Researcher: The target is the head fiber protein from Enterobacterales.

Target sequence: MSYTDYKIVVGANAEDLSTQMAEAIADGYQPLGQPLLQWGSFNLAQAVVKGTADGGGAGGSYTLPAASVAALGGVKLAAHQAPSTATDAAGLVTDFNALLTKLQGSGAMAGS

Starting minibinder: SPPDYLAELRAAKSDKEAVEVLSRLAADMQAAMEAGDSKLIAELDRQLVAVKGTPRFKRVRHLLN

Predicted starting complex, target first:
Amino acid sequence: MSYTDYKIVVGANAEDLSTQMAEAIADGYQPLGQPLLQWGSFNLAQAVVKGTADGGGAGGSYTLPAASVAALGGVKLAAHQAPSTATDAAGLVTDFNALLTKLQGSGAMAGS
Amino acid sequence: SPPDYLAELRAAKSDKEAVEVLSRLAADMQAAMEAGDSKLIAELDRQLVAVKGTPRFKRVRHLLN
């Protein structure tokens, strides 16, 4: 996490601060923490920063990591596998391998 | 709902009492902003604007640190 710029945006009241914040956001700043009232002036102040959190996330979004053999994570819905209609071992092996391919494509099973 | 701080400021009998009223308004606004209470922030902001326009506020503002 690194911030490349920091400043305090000041408004005479909440409406003025909101106007000043809109300009700061348009310039690429984001708020850091909540606003505060400056005692001596009775103005409102909001710290703002430029820069990125780890992974460049904005707006508080979270991307679920994919599952791996080493860590819990998300998987996709596997593709549909029809019930086997095989009548011999070779046909069953074919259907079994189709199922394995679909599980590997979903991320529930490692490809290698 | 918050107290009527404008009425309390007008009723204050000394500059010390006025500063105490302003201190309570400031504390309430700070708490509302920390809580993210949009409705309360808007109400306190209307009072802040009204209070800042009074002669009493202008007289005592030099006592605010």

Modeller: All structures and outcomes discussed here are computed predictions, not experimental measurements.

Researcher: The first variant is A26I/V49Y, in the binder's second and third helices. What do the old residues touch, and how does it fare?

Modeller: The starting design has no reliable placement on the target, so neither residue has contacts to describe. The variant is predicted to bind worse. It cannot be placed reliably either, which leaves the result unexplained. The starting design remains the parent, the best design so far and the basis for each new variant.

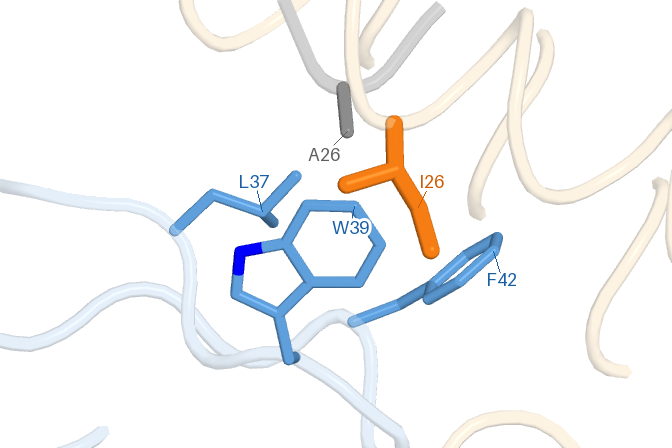
A26I is shown with the old side chain in gray, the new one in orange, and target L37, W39 and F42 in blue. These views use one predicted model apiece and draw its polar contacts as dashes; only those that persist from model to model count as bonds in the text.

Researcher: What about M33L, in helix 2, where the methionine's contacts are also unknown?

Modeller: This variant is predicted to bind better and becomes the parent. The binder now has a defined position, with L33 against target P35 and L36. Leucine is branched and less flexible than methionine, so it may settle onto that hydrophobic patch more readily.

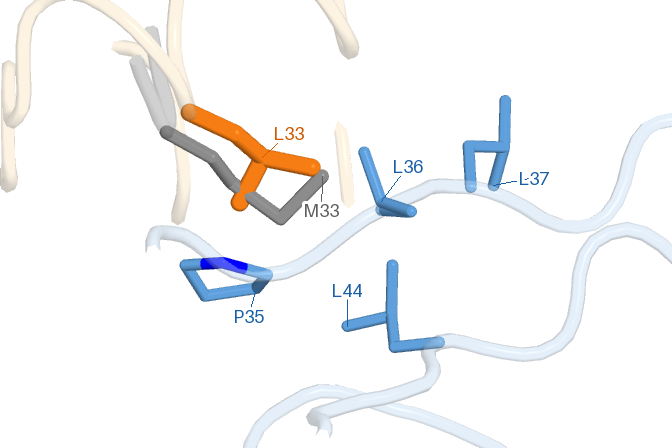
M33L is shown with target P35, L36, L37 and L44.

Researcher: Binder L64, in the terminal loop, rests on target W39 and F42. What does L64M do?

Modeller: It makes binding less likely, by the model. M64 reaches both rings and forms a backbone hydrogen bond to target W39, which binder S23 also now meets. However, binder V51 loses target F42, and binder F57 loses target S41. Those losses may outweigh the gains, and leucine stays.

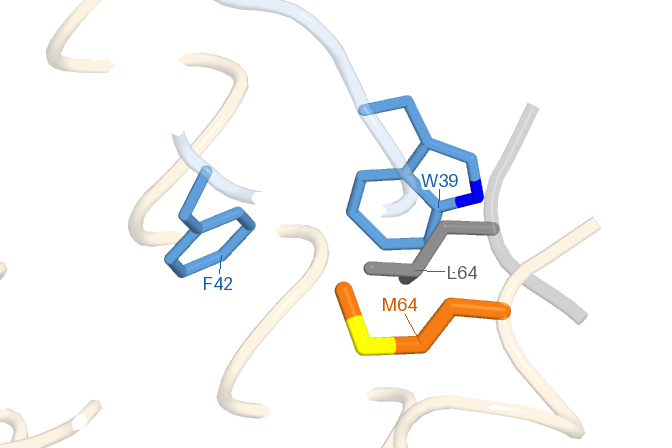
L64M appears beside target W39 and F42.

Researcher: In helix 4, binder F57 lies against target S41 and F42. How does F57N fare?

Modeller: It is predicted to bind worse. N57 only grazes target F42, and binder A26, V51 and K52 lose interactions with that residue, in K52's case a hydrogen bond to its backbone. A small polar amide probably cannot support the surrounding packing as the phenyl ring does.

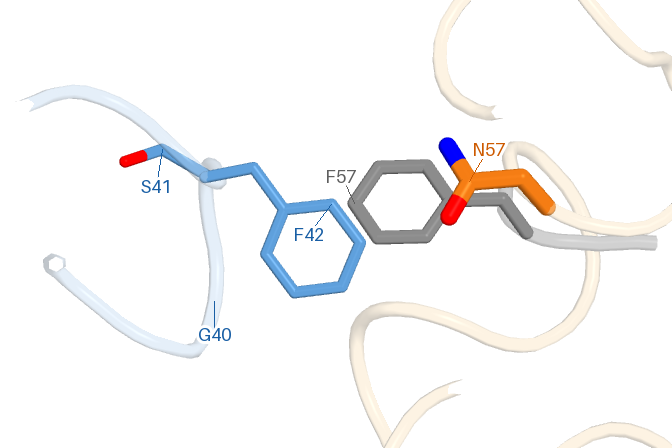
F57N is drawn with target G40, S41 and F42.

Researcher: A27V/N65Q changes helix 2 and the binder's last residue. Both old side chains only brush target W39. What follows?

Modeller: The pair is more likely to bind, by the model, and both changes carry forward. V27 sits against target W39, while Q65 still hardly reaches it. Extra nonpolar surface beside the indole ring could help, although neither change is tested alone.

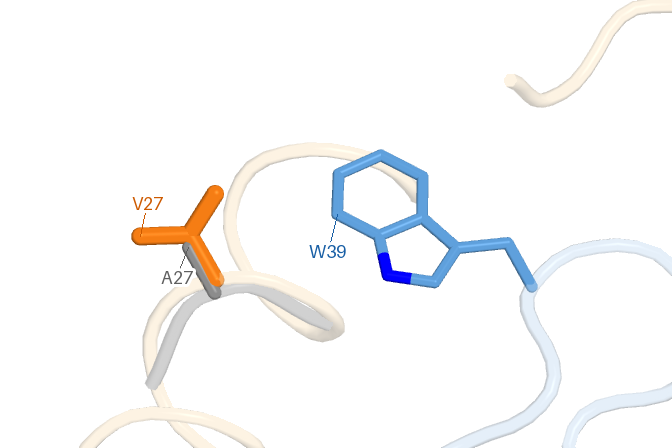
A27V is shown next to target W39.

Researcher: Binder Q30, in helix 2, contacts target L36 and hydrogen bonds to the backbone of target L37. What happens with Q30N?

Modeller: The shorter amide is predicted to bind better, giving a new parent. N30 keeps the hydrogen bond and lies against target L37. Binder V19 gains target W39, while binder V27, M29 and V51 lose target W39, L44 and F42, respectively. Making the same bond with a shorter side chain may let the helix sit more favorably.

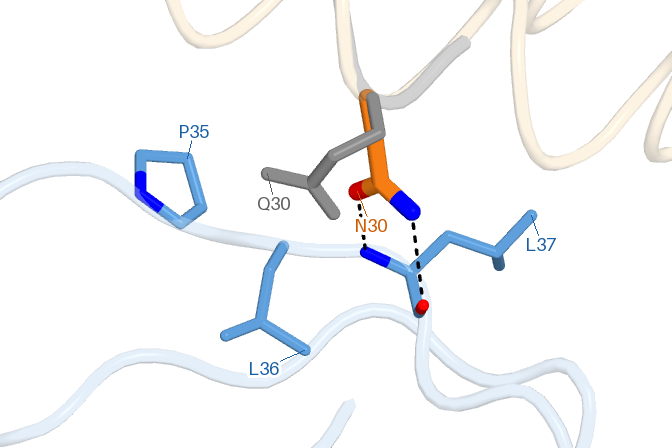
Q30N appears with target P35, L36 and L37.

Researcher: L22I/L33M alters helix 2, where binder L22 touches target W39 and F42, and binder L33 touches target P35 and L36. What is the outcome?

Modeller: It is far less likely to bind, by the model, so both leucines stay. The binder no longer has a dependable position on the target. Restoring methionine is a plausible cause, given the earlier M33L result, but isoleucine's different branching may also contribute.

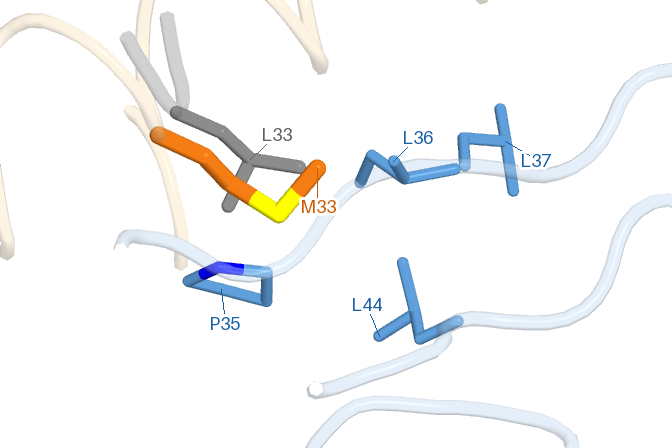
L33M is drawn alongside target P35, L36, L37 and L44.

Researcher: L22K/D45S replaces that same L22, along with binder D45 in helix 3, which contacts target A14 and hydrogen bonds to its backbone. How does it compare?

Modeller: It is predicted to bind far worse than the parent. S45 preserves the interactions with target A14, but K22 retains only target F42, and binder L64 loses that ring. I suspect the cost comes from putting a charge beside the aromatic patch, though the serine cannot be cleared.

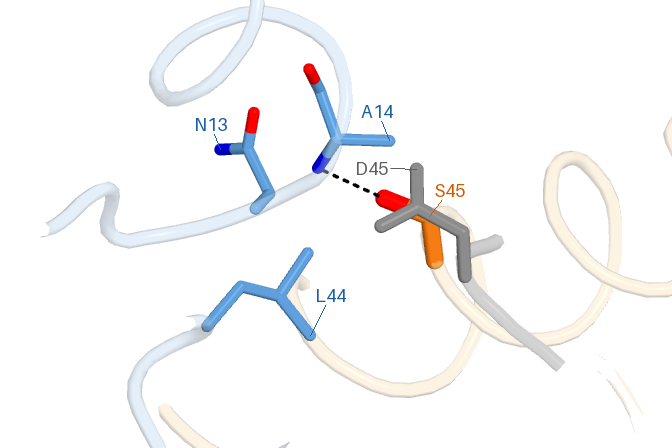
D45S is shown with target N13, A14 and L44.

Researcher: In the current parent, L64 touches target W39, G40 and F42, with a backbone hydrogen bond to W39. What about L64P?

Modeller: Binding becomes far less likely, by the model. P64 makes no lasting contact with the target, and binder L25 loses target F42. Proline restricts the backbone and lacks an amide hydrogen, so it probably disrupts the loop shape that brings this position to the target.

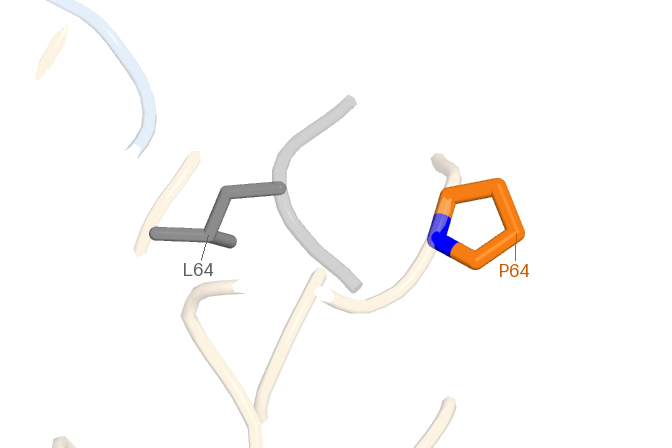
L64P is shown with the old binder overlaid on the new pose and no target residue near enough to draw.

Researcher: And L64H/Q65M, which replaces that leucine together with the neighboring glutamine that skims target W39?

Modeller: This variant is predicted to bind far worse. H64 touches only target G40, giving up both aromatic rings and the hydrogen bond, while M65 remains marginal. The contacts suggest that the more polar histidine is a poor substitute for leucine here, although the changes come together.

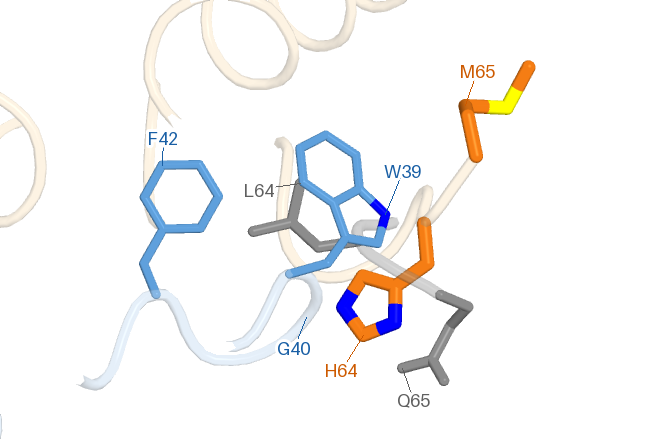
L64H/Q65M appears with target W39, G40 and F42.

Researcher: D45E/L48S lies in helix 3. Binder D45 holds target A14, and binder L48 meets target L37 and F42. What is predicted?

Modeller: The variant is far less likely to bind, by the model. E45 keeps the A14 interactions, but S48 loses target L37. Binder V27, V51 and F57 gain contacts, while binder V19, V49 and L64 lose some. Serine may leave a hydrophobic space underfilled, though the longer acid could share responsibility for the rearrangement.

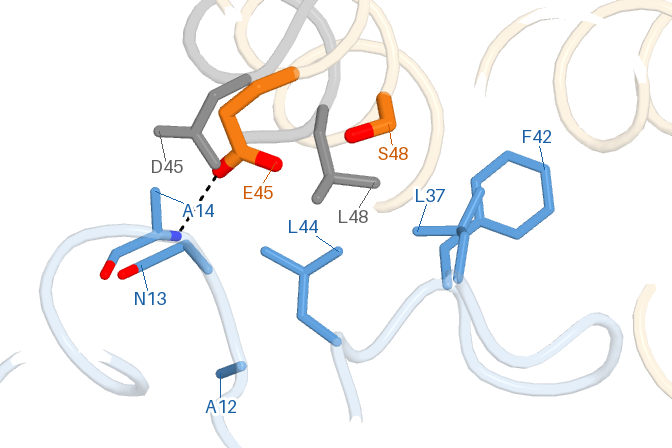
D45E/L48S is drawn with target A12, N13, A14, L37, F42 and L44.

Researcher: Consider A26H/R61Q. Binder A26 in helix 2 touches target W39 and F42, while binder R61 in helix 4 just reaches target G40 and S41.

Modeller: That combination is predicted to bind better and becomes the parent. H26 keeps both rings, adds contact with target L37 and hydrogen bonds to its backbone. Q61 bonds to the backbone of target G40, and binder D45 gains target N13. Either change could help by satisfying exposed backbone groups, and their contributions cannot be separated.

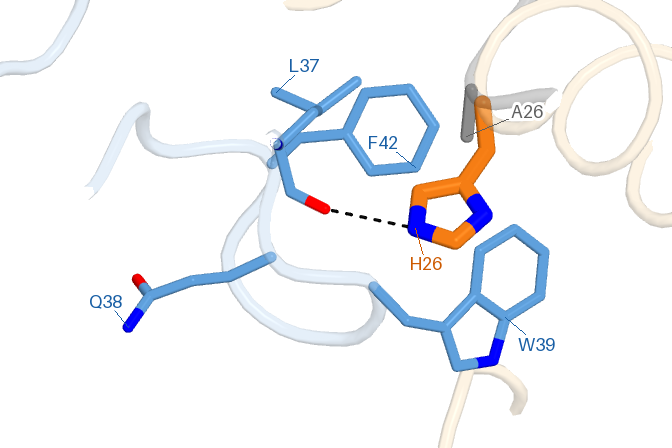
A26H is shown among target L37, Q38, W39 and F42.

Researcher: H26N/F57N replaces that histidine and the binder phenylalanine resting on target F42. How does it do?

Modeller: It is predicted to bind far worse. N26 touches the same target residues as histidine but lacks the hydrogen bond, and N57 scarcely meets target F42. Binder L25 and V49 lose contacts, and binder K52 loses its bond to target N43. F57N is already unfavorable alone in an earlier parent, so the missing histidine cannot take all the blame.

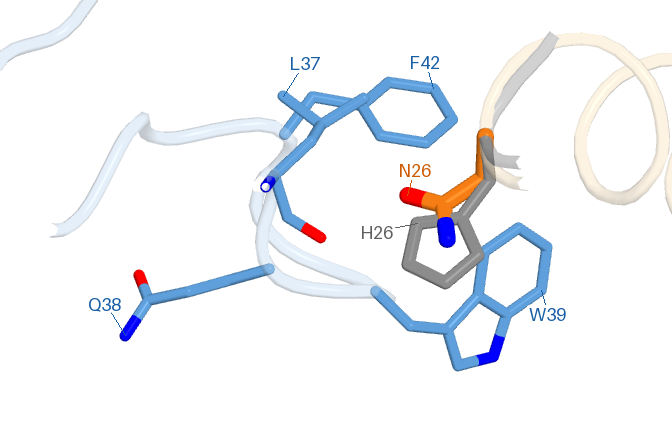
H26N appears with target L37, Q38, W39 and F42.

Researcher: What does L22W do on its own, at the binder leucine that contacts target W39 and F42?

Modeller: By the model, it makes the design less likely to bind. W22 still meets both rings, but binder L64 loses target F42. The bulky indole may crowd a patch that several binder side chains share.

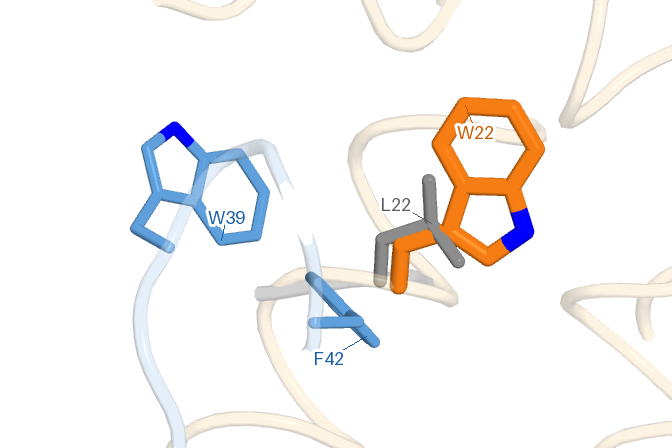
L22W is drawn beside target W39 and F42.

Researcher: L64K/Q65V returns to the binder's loop, with L64 on target W39, G40 and F42, and Q65 at the edge of W39. What happens?

Modeller: The variant is predicted to bind worse. K64 has no persistent target contact, and binder L25 loses target F42. Meanwhile, binder V65 meets target W39, binder L63 makes a backbone hydrogen bond to it, and binder H62 reaches target G40. The neighbors seem to compensate only partly for the missing leucine.

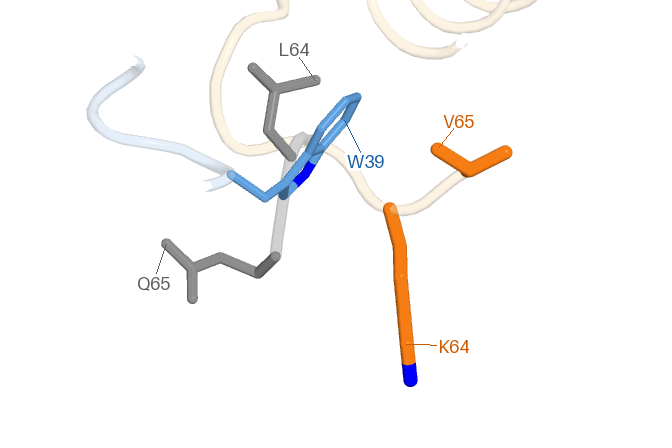
L64K/Q65V is shown with target W39, with the old binder superimposed on the new pose.

Researcher: How about L22F/Q61M? Binder L22 sits against target W39 and F42, and binder Q61 bonds to the backbone of target G40.

Modeller: Binding is less likely, by the model. F22 keeps only target W39, and M61 trades the hydrogen bond for contact with target W39, G40 and F42. Binder L64 loses both rings and its backbone bond. The new side chains may displace the loop, so hydrophobic contact gained at one position is lost at another.

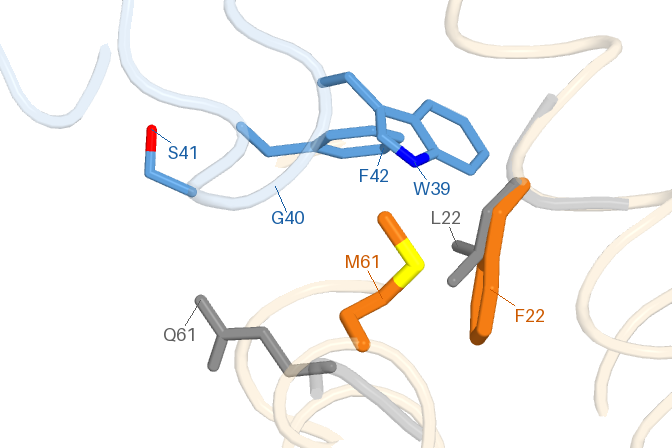
L22F/Q61M appears with target W39, G40, S41 and F42.

Researcher: Binder L33 covers target P35 and L36. What is the effect of L33V?

Modeller: With valine, the design is predicted to bind worse. V33 touches target Q34 and P35 but no longer L36. It is probably too short to span the hydrophobic patch, and it is also less favorable in a helix than leucine.

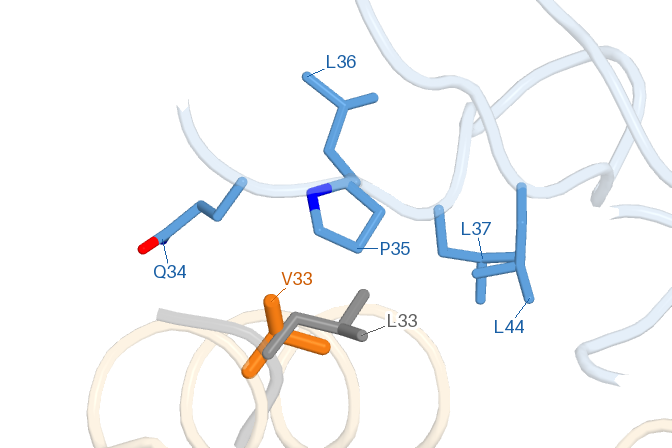
L33V is drawn with target Q34, P35, L36, L37 and L44.

Researcher: L33F/E34N changes the same leucine and the adjacent binder E34, which lightly touches target Q34. Where does that leave things?

Modeller: It is predicted to bind about as well as the parent, which is retained. F33 keeps target P35 and L36 and adds L44, while binder N34 hydrogen bonds to target Q34. Binder L48 gains target L44, but binder D45 loses target N13. A ring seems tolerated in this pairing, with no clear benefit from the added contacts.

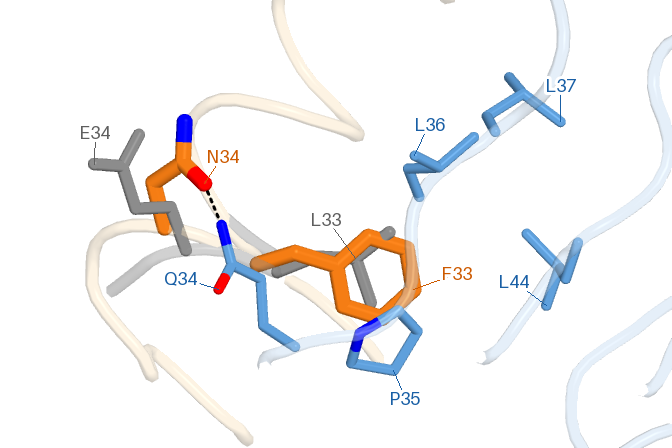
L33F/E34N is shown with target Q34, P35, L36, L37 and L44.

Researcher: F57W/Q61H alters helix 4, where binder F57 contacts target F42 and binder Q61 bonds to target G40. How does it fare?

Modeller: It is far less likely to bind, by the model. W57 lies against target S41 and F42, while H61 loses the hydrogen bond and only brushes G40. The lost bond or the larger ring could be responsible, but the contacts do not explain so large a drop.

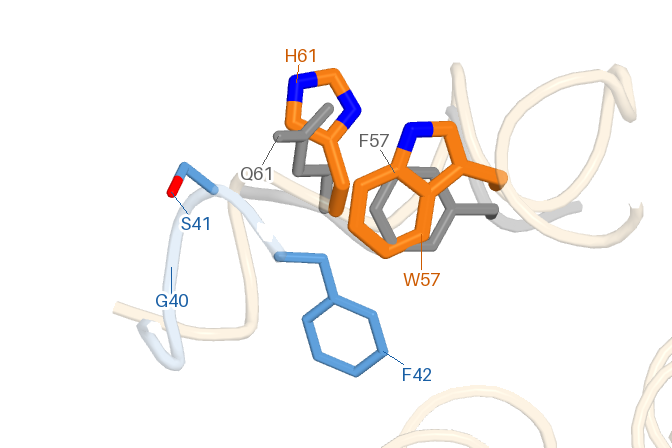
F57W/Q61H appears beside target G40, S41 and F42.

Researcher: Which design comes out best overall?

Modeller: The one carrying A26H/A27V/Q30N/M33L/R61Q/N65Q. It is predicted to bind far better than the starting design, and its interface is modelled with confidence.

Final sequence: SPPDYLAELRAAKSDKEAVEVLSRLHVDMNAALEAGDSKLIAELDRQLVAVKGTPRFKRVQHLLQ

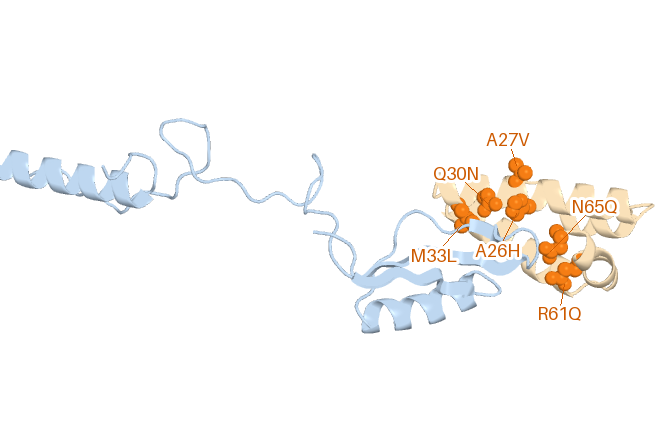
The whole final complex is shown with the target in pale blue, the binder in pale orange, and side chains that differ from the start as orange spheres.

Researcher: What does this target want from a binder?

Modeller: The predictions favor a fitted hydrophobic surface around target W39 and F42. Binder L22, H26 and L64 touch both rings, with V19 and S23 adding to the tryptophan's cover and L25, L48, K52 and F57 to the phenylalanine's. Leucine is preferred at binder 22 and 64, and phenylalanine at 57. Nearby, binder M29 and L48 meet target L37, while target P35 and L36 suit leucine at binder 33, or possibly phenylalanine.

They also favor polar side chains that reach the target's backbone: binder H26 and N30 to target L37, binder Q61 to target G40, binder D45 to target A14, and binder K52 to target A12 and F42. Of these, only N30 is supported by a change made alone.

The predictions argue against methionine or valine at binder 33, larger rings at 22, proline at 64, and polar or charged replacements at 22, 48, 57 and 64, although much of that evidence comes from paired changes. They also suggest judging any new contact by what it costs its neighbors, especially around target F42.